Side-chain changes in a minibinder against a RelE/ParE family toxin

The starting design is a 79-residue minibinder set against a type II toxin-antitoxin system toxin of the RelE/ParE family, from Pseudomonadota. All structures and binding effects described here are predicted by computation, not measured.

Target: MPHPFRINIAPLAEWTLKDIESFKSATIGAKLAAEFVDQLFLDSLAAISEDPTRYRFNHHLSQRGLSVRERLDPDSEYRMLCEFDGETIQVLMFCSMKQDFDTTLYRYQILK

Starting design: MFEELAKVIGPRNGRRIDLYFLIKTNKLLILQDGRRPVVVDVPEELASKNNLVVEVDDDGRITRAYFEDSDIELEVEID

A model of the two together, with the target as the first chain:
């Protein structure tokens, strides 16, 4: 029986969730925006904690030498990026499935 | 969106326990080594209190979660 993995939430993950909440607040109001981000966050944690290896490596980041997995959430149209080393899940960030990925990476200073 | 709460009070048996309070939706996220993530609803009237107590058993399992200055106990589902 596999045991649950250790989960670390990176500061960037919190930062990107706050940015998503702020963006959504402008269109659906503060209450619904908070609920939206909580749902995205908690659903992503539940899914990844069950089996992080179900989620494929992000192709764009793999081309840059980064082994980062992604969980797509079609209901919200956002994705979670994480790393998994066999023991620990590092929740790295959340970002839109619809936005230019290079622009997103540059904004958060992920590209070198 | 969320704020890391004060540290766990009580025995920890060397295991890491992280508590995240989701401020606007009044939920407590509990991350513990070797356990699935646990989400607990927090009554709105308790959301500003800082004296959270999490009790653990000898196996490191969370058995209770409550605020010291309140008669209200959070419902924690174990597993």

The binder's strand residues Tyr20, Leu22, Leu29, Leu31, Pro37 and Val39 cover a largely hydrophobic surface, formed by Ile7 and Ile9 on a target strand and helical Phe41, Leu42 and Leu45. Binder Met1 and Phe2 also reach target Phe41. Among the polar contacts, binder Arg16 and Thr25 hydrogen-bond to target Asn8 and Asp38 respectively, while binder Lys24 and Asp33 pair with target Glu21 and Arg6. Each mutant is made from, and compared with, the best design so far, called the reference.

1. M1L/Y20D/L22I/P37I ranks far lower than the starting design, which remains the reference. The mutant cannot be placed reliably, so only the former contacts offer clues. All four binder residues touched hydrophobic target side chains. Y20D is a plausible culprit, since it puts a carboxylate where a ring covered target Ile9.

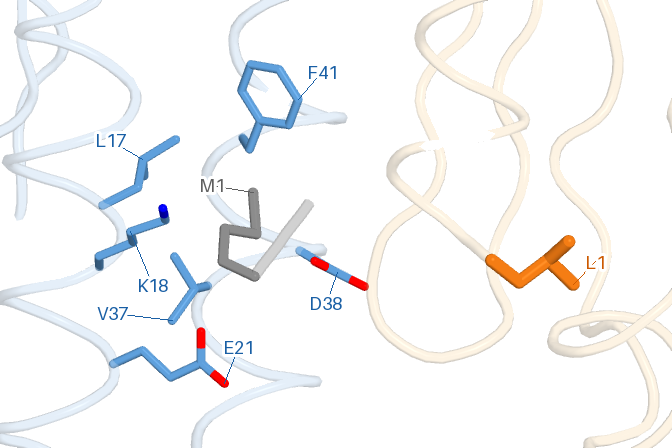
M1L laid onto the reference pose near target Leu17, Lys18, Val37 and Phe41, with the old side chain gray, the new one orange and the target's residues blue. Dashes in these pictures mark polar contacts in a single prediction; the description keeps to bonds found in a majority of the models.

2. M1S/L22S/N50T ranks higher and becomes the reference. Binder Ser22 trades the leucine's contacts with target Asp38 and Leu42 for a hydrogen bond to Asp38. Binder Ser1 gives up the methionine's packing and forms a backbone hydrogen bond to the same aspartate, while Phe2 shifts from target Glu14 toward Asp38 and Leu42. Binder position 50 makes no lasting contact. Polar partners may suit this carboxylate better than a leucine does, though no change is tested alone.

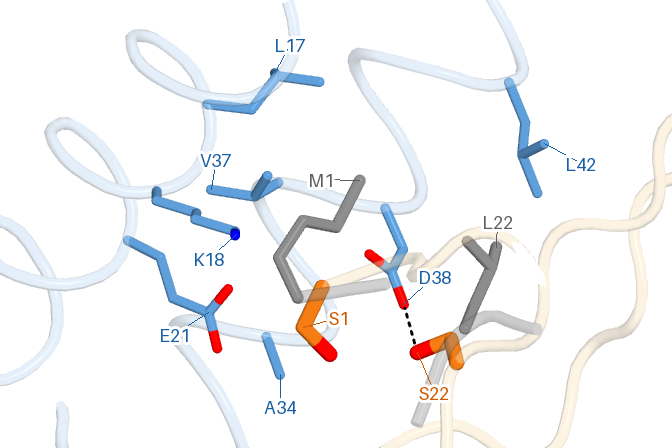
M1S and L22S, with target Leu17, Lys18, Asp38 and Leu42.

3. R16P/K24I/L29F/V39I ranks far lower, with no dependable binding mode. Proline cannot supply binder Arg16's hydrogen bonds to target Asn8 and the Ile7 backbone, nor isoleucine the salt bridge from Lys24 to target Glu21. The other changes enlarge binder side chains already resting against target Leu42, which may crowd it.

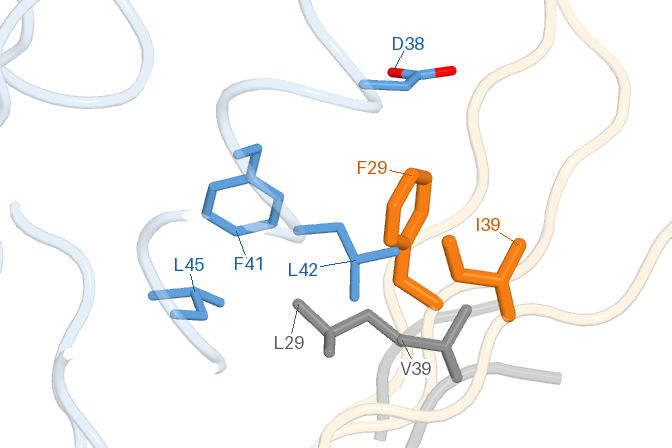
L29F and V39I, with target Asp38, Phe41, Leu42 and Leu45.

4. S22P/L29F also ranks far lower and finds no settled position. Proline removes the hydroxyl of binder Ser22, which had a hydrogen bond to target Asp38, and prolines fit poorly in strands. Phenylalanine may also be too large for Leu29's place against target Phe41, Leu42 and Leu45.

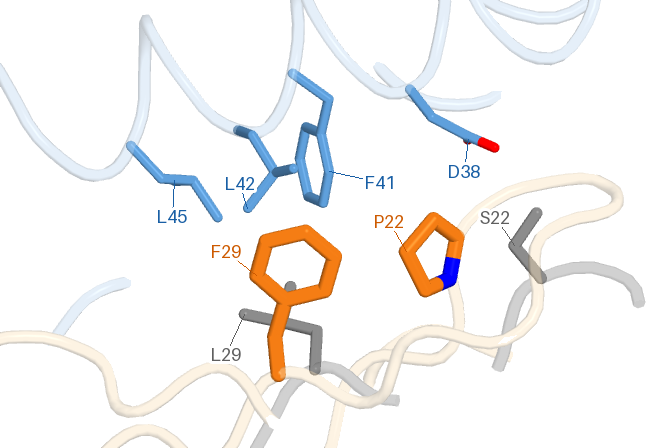
L29F and S22P, with target Asp38, Phe41, Leu42 and Leu45.

5. With E3R/R16H/L29K/R36Y the design ranks far lower, and its placement is uncertain. Binder Glu3 formed a salt bridge with target Lys18, which arginine would repel, and Lys29 would bring a charge to the hydrophobic patch around target Phe41. Binder Arg16's hydrogen bonds and Arg36's contact with target Pro4 are also at risk.

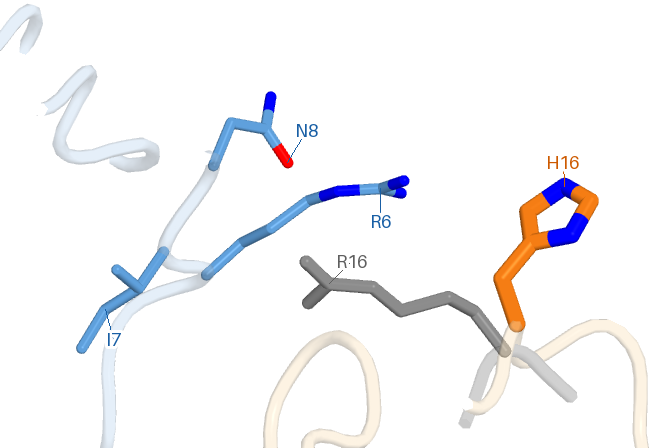
R16H laid onto the reference pose, with target Arg6, Ile7 and Asn8.

6. G10I/I78V ranks higher, and both changes are carried forward. Neither binder position is in lasting touch with the target, before or after, so the contacts do not explain the gain. An effect on the binder's own loops is possible.

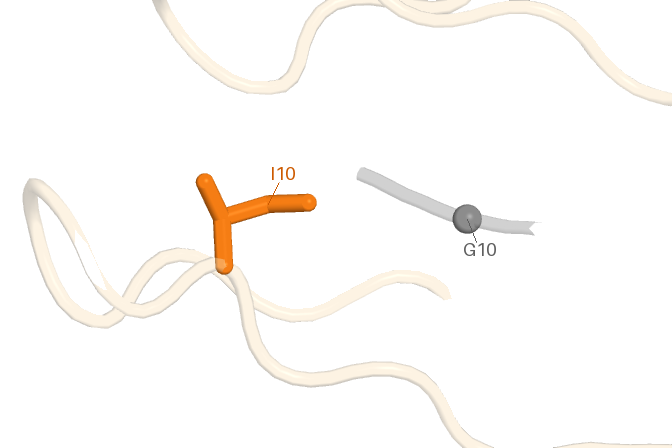
G10I, with the old binder laid onto the new pose and no target residue close enough to draw.

7. The mutant E3S/Q32V/P37I/K49R ranks higher and takes over as the reference. Binder Ser3 keeps a link to target Lys18, now a hydrogen bond instead of a salt bridge. Binder Ile37 meets target His3 and Leu45, where the proline met Ile7 and Ser49. Val32 loses a marginal contact with target Phe5, and binder position 49 stays clear of the interface.

Elsewhere, binder Gly34 gains a backbone-to-backbone hydrogen bond with target Ile7, Glu4 a backbone hydrogen bond with target Glu14, and Ser1 a contact with target Leu17. Binder Arg16 leaves the Ile7 backbone and the like-charged target Arg6. The gain may come from this wider rearrangement. P37I was also in the first mutant, so that loss does not rule out isoleucine here.

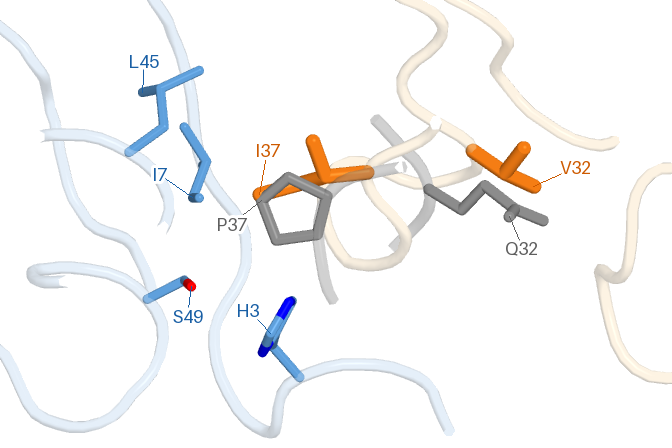
P37I and Q32V, with target His3, Ile7, Leu45 and Ser49.

8. L29G/V39W ranks far lower. No reliable complex emerges. Glycine removes the binder side chain that lay against target Phe41, while tryptophan adds much bulk where Val39 met target Leu42. A cavity, a clash or a weakened binder strand could each be responsible.

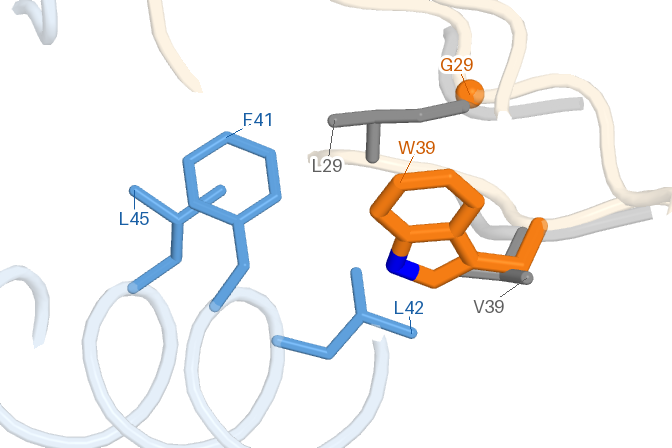
L29G and V39W laid onto the reference pose, with target Phe41, Leu42 and Leu45.

9. For S1N/E4Q/D33K the result ranks far lower, without a well-defined complex. Binder Ser1 by now hydrogen-bonds to target Glu21 and touches Leu17, an arrangement asparagine may not reproduce. Binder Asp33 had a backbone hydrogen bond with target Arg6, and lysine sets a like charge nearby. E4Q removes a negative charge beside target Glu14 and seems the least likely cause.

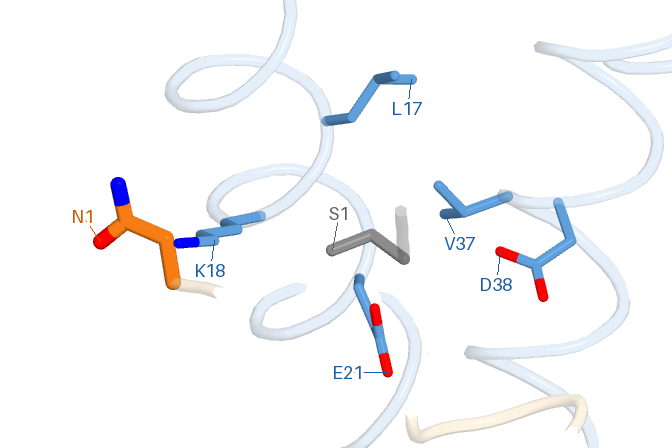
S1N laid onto the reference pose, with target Leu17, Lys18 and Glu21.

10. F2R/L31N ranks far lower and cannot be positioned with confidence. Binder Phe2 lay across target Asp38, Phe41 and Leu42, and Leu31 grazed target Ile7 and Ile9. Both replacements are polar and would probably cover these mostly hydrophobic surfaces poorly.

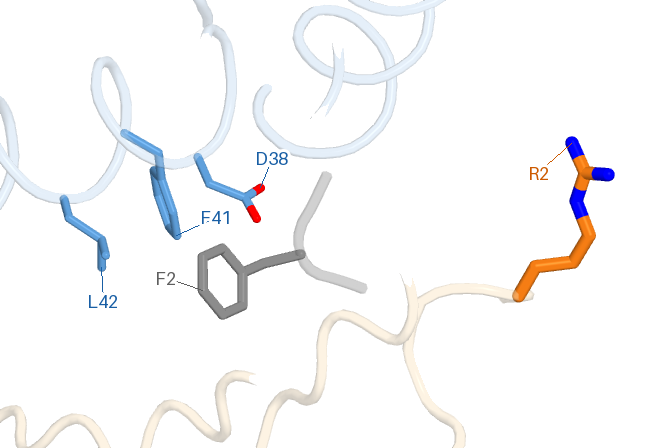
F2R laid onto the reference pose, with target Asp38, Phe41 and Leu42.

11. I37V/V39I ranks far lower, again with no trustworthy placement. Binder position 37, against target His3 and Leu45, loses a single carbon, and position 39, against target Leu42, gains one. This strand may need a close fit, but the contacts do not account for so large a drop.

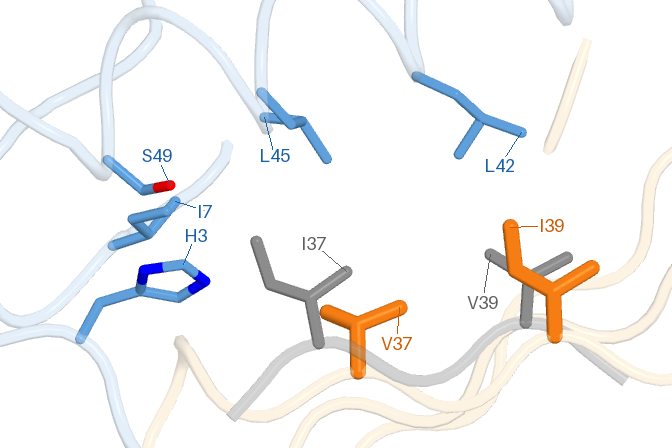
I37V and V39I laid onto the reference pose, with target His3, Leu42 and Leu45.

12. The combination F2K/S3K/T25K/R35Y ranks far lower and leaves the binding mode unresolved. Lysines replace binder Phe2 at the hydrophobic patch, Ser3 beside the positive target Lys18, and Thr25, which hydrogen-bonded to target Asp38. These probably outweigh any relief from removing binder Arg35's charge near target Arg6, where it also contacted Phe5 and the His3 backbone.

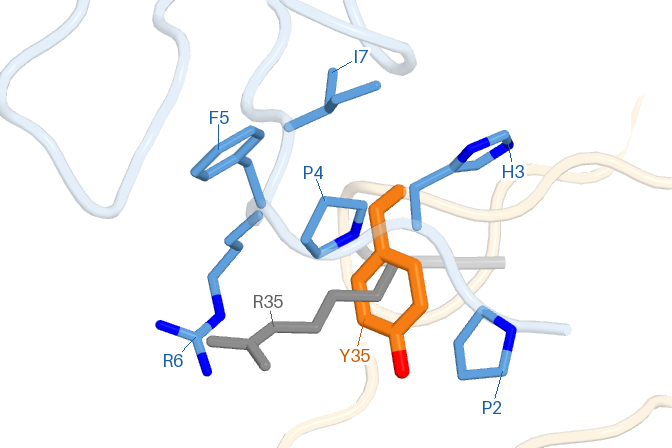
R35Y laid onto the reference pose, with target His3, Phe5 and Arg6.

13. K24R/L29E ranks far lower, and no convincing complex forms. Arginine could in principle keep binder Lys24's salt bridge to target Glu21. Suspicion therefore falls more on Glu29, which would press a carboxylate against target Phe41.

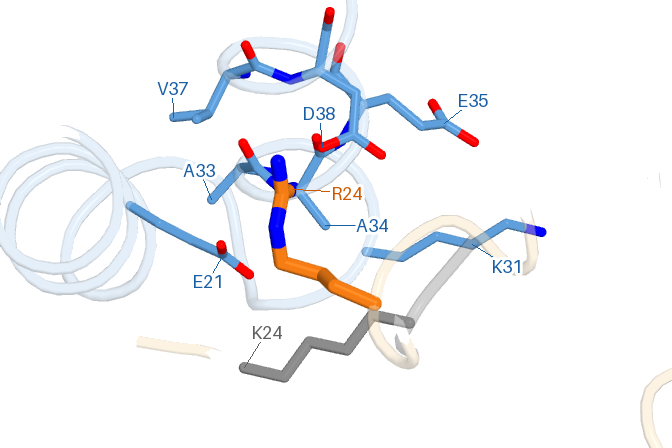
K24R laid onto the reference pose, with target Glu21, Lys31 and Ala34.

14. F2L/S3A/D33V/R36K ranks far lower. Its orientation on the target is unclear. The binder loses the ring beside target Phe41, the hydroxyl beside target Lys18 and the negative charge near target Arg6, and its side chain at target Pro2 shortens. Several modest losses may add up.

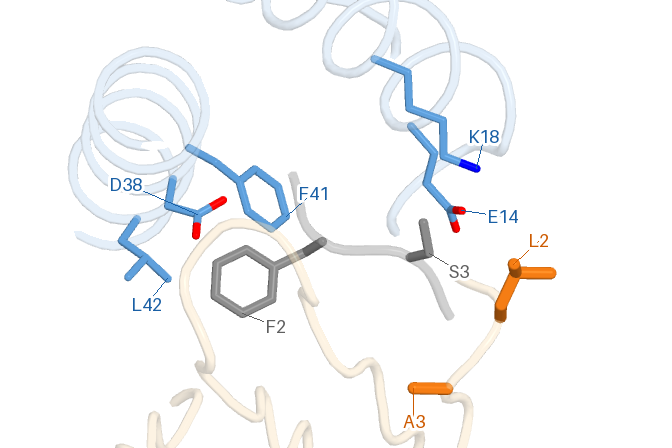
F2L and S3A laid onto the reference pose, with target Lys18, Asp38, Phe41 and Leu42.

15. E4K/F21L/L52A/D79N ranks higher and replaces the reference. Binder Lys4 keeps the backbone hydrogen bond to target Glu14 without the glutamate's like charge. Binder Asn79 gains a backbone-to-backbone hydrogen bond with target Met1, while binder positions 21 and 52 stay out of steady contact. Reduced repulsion and the added bond are plausible contributors, but cannot be separated.

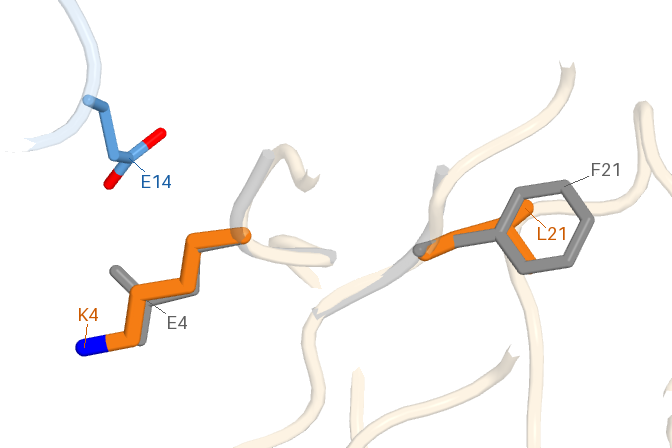
E4K and F21L, with target Glu14.

16. Y20I/L29E/L31Y ranks far lower, with no assured placement. Binder Glu29 again brings a charge to target Phe41. The other changes remove the ring from binder position 20, at target Ile9, and add one at position 31, at target Ile7, possibly spoiling the fit along that strand.

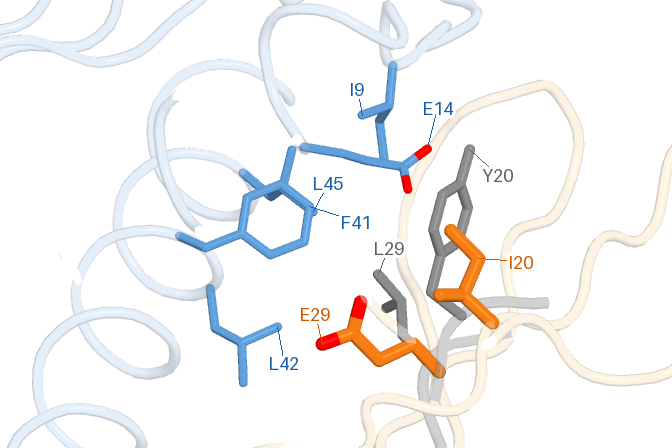
Y20I and L29E laid onto the reference pose, with target Ile9, Phe41, Leu42 and Leu45.

The best design overall is mutant 15, which also carries the changes of mutants 2, 6 and 7. It ranks far higher than the starting design, and its interface is predicted with confidence.

Final design: SFSKLAKVIIPRNGRRIDLYLSIKTNKLLILVDGRRIVVVDVPEELASRTNAVVEVDDDGRITRAYFEDSDIELEVEVN

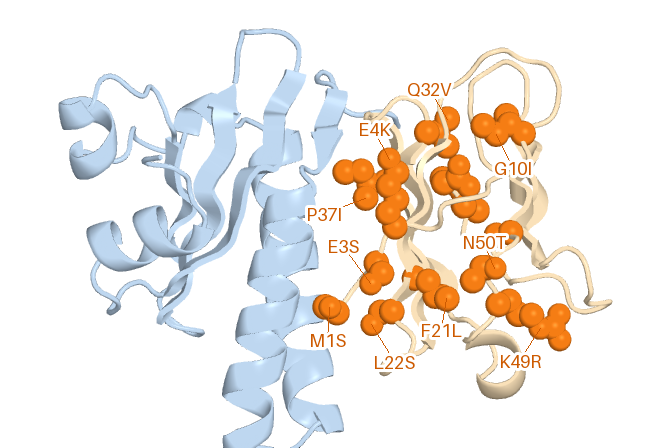
The whole final complex, with the target pale blue, the binder pale orange and the side chains that differ from the start as orange spheres.

The predictions favor a binder that covers the target's hydrophobic surface with closely fitted side chains: Phe2 and Leu29 at target Phe41, Phe2 and Val39 at target Leu42, Tyr20 at target Ile9, and Leu31 at target Ile7. Every mutant that alters one of these binder residues ranks far lower, although each carries other changes too.

Around that core, the favored design offers hydrogen-bond donors and positive charges to the target's carboxylates. Binder Ser22 and Thr25 meet target Asp38, Ser1 and Lys24 meet target Glu21, and Lys4 replaces a glutamate beside target Glu14. Binder Arg16 holds target Asn8, Ile37 rests on target His3, and binder residues 33 to 35 and Asn79 make backbone hydrogen bonds along the target's N-terminal stretch. The predictions argue against charged or polar groups in the hydrophobic core, size changes at binder positions 29 and 39, proline at binder positions 16 and 22, and new positive charges facing target Lys18 or Arg6.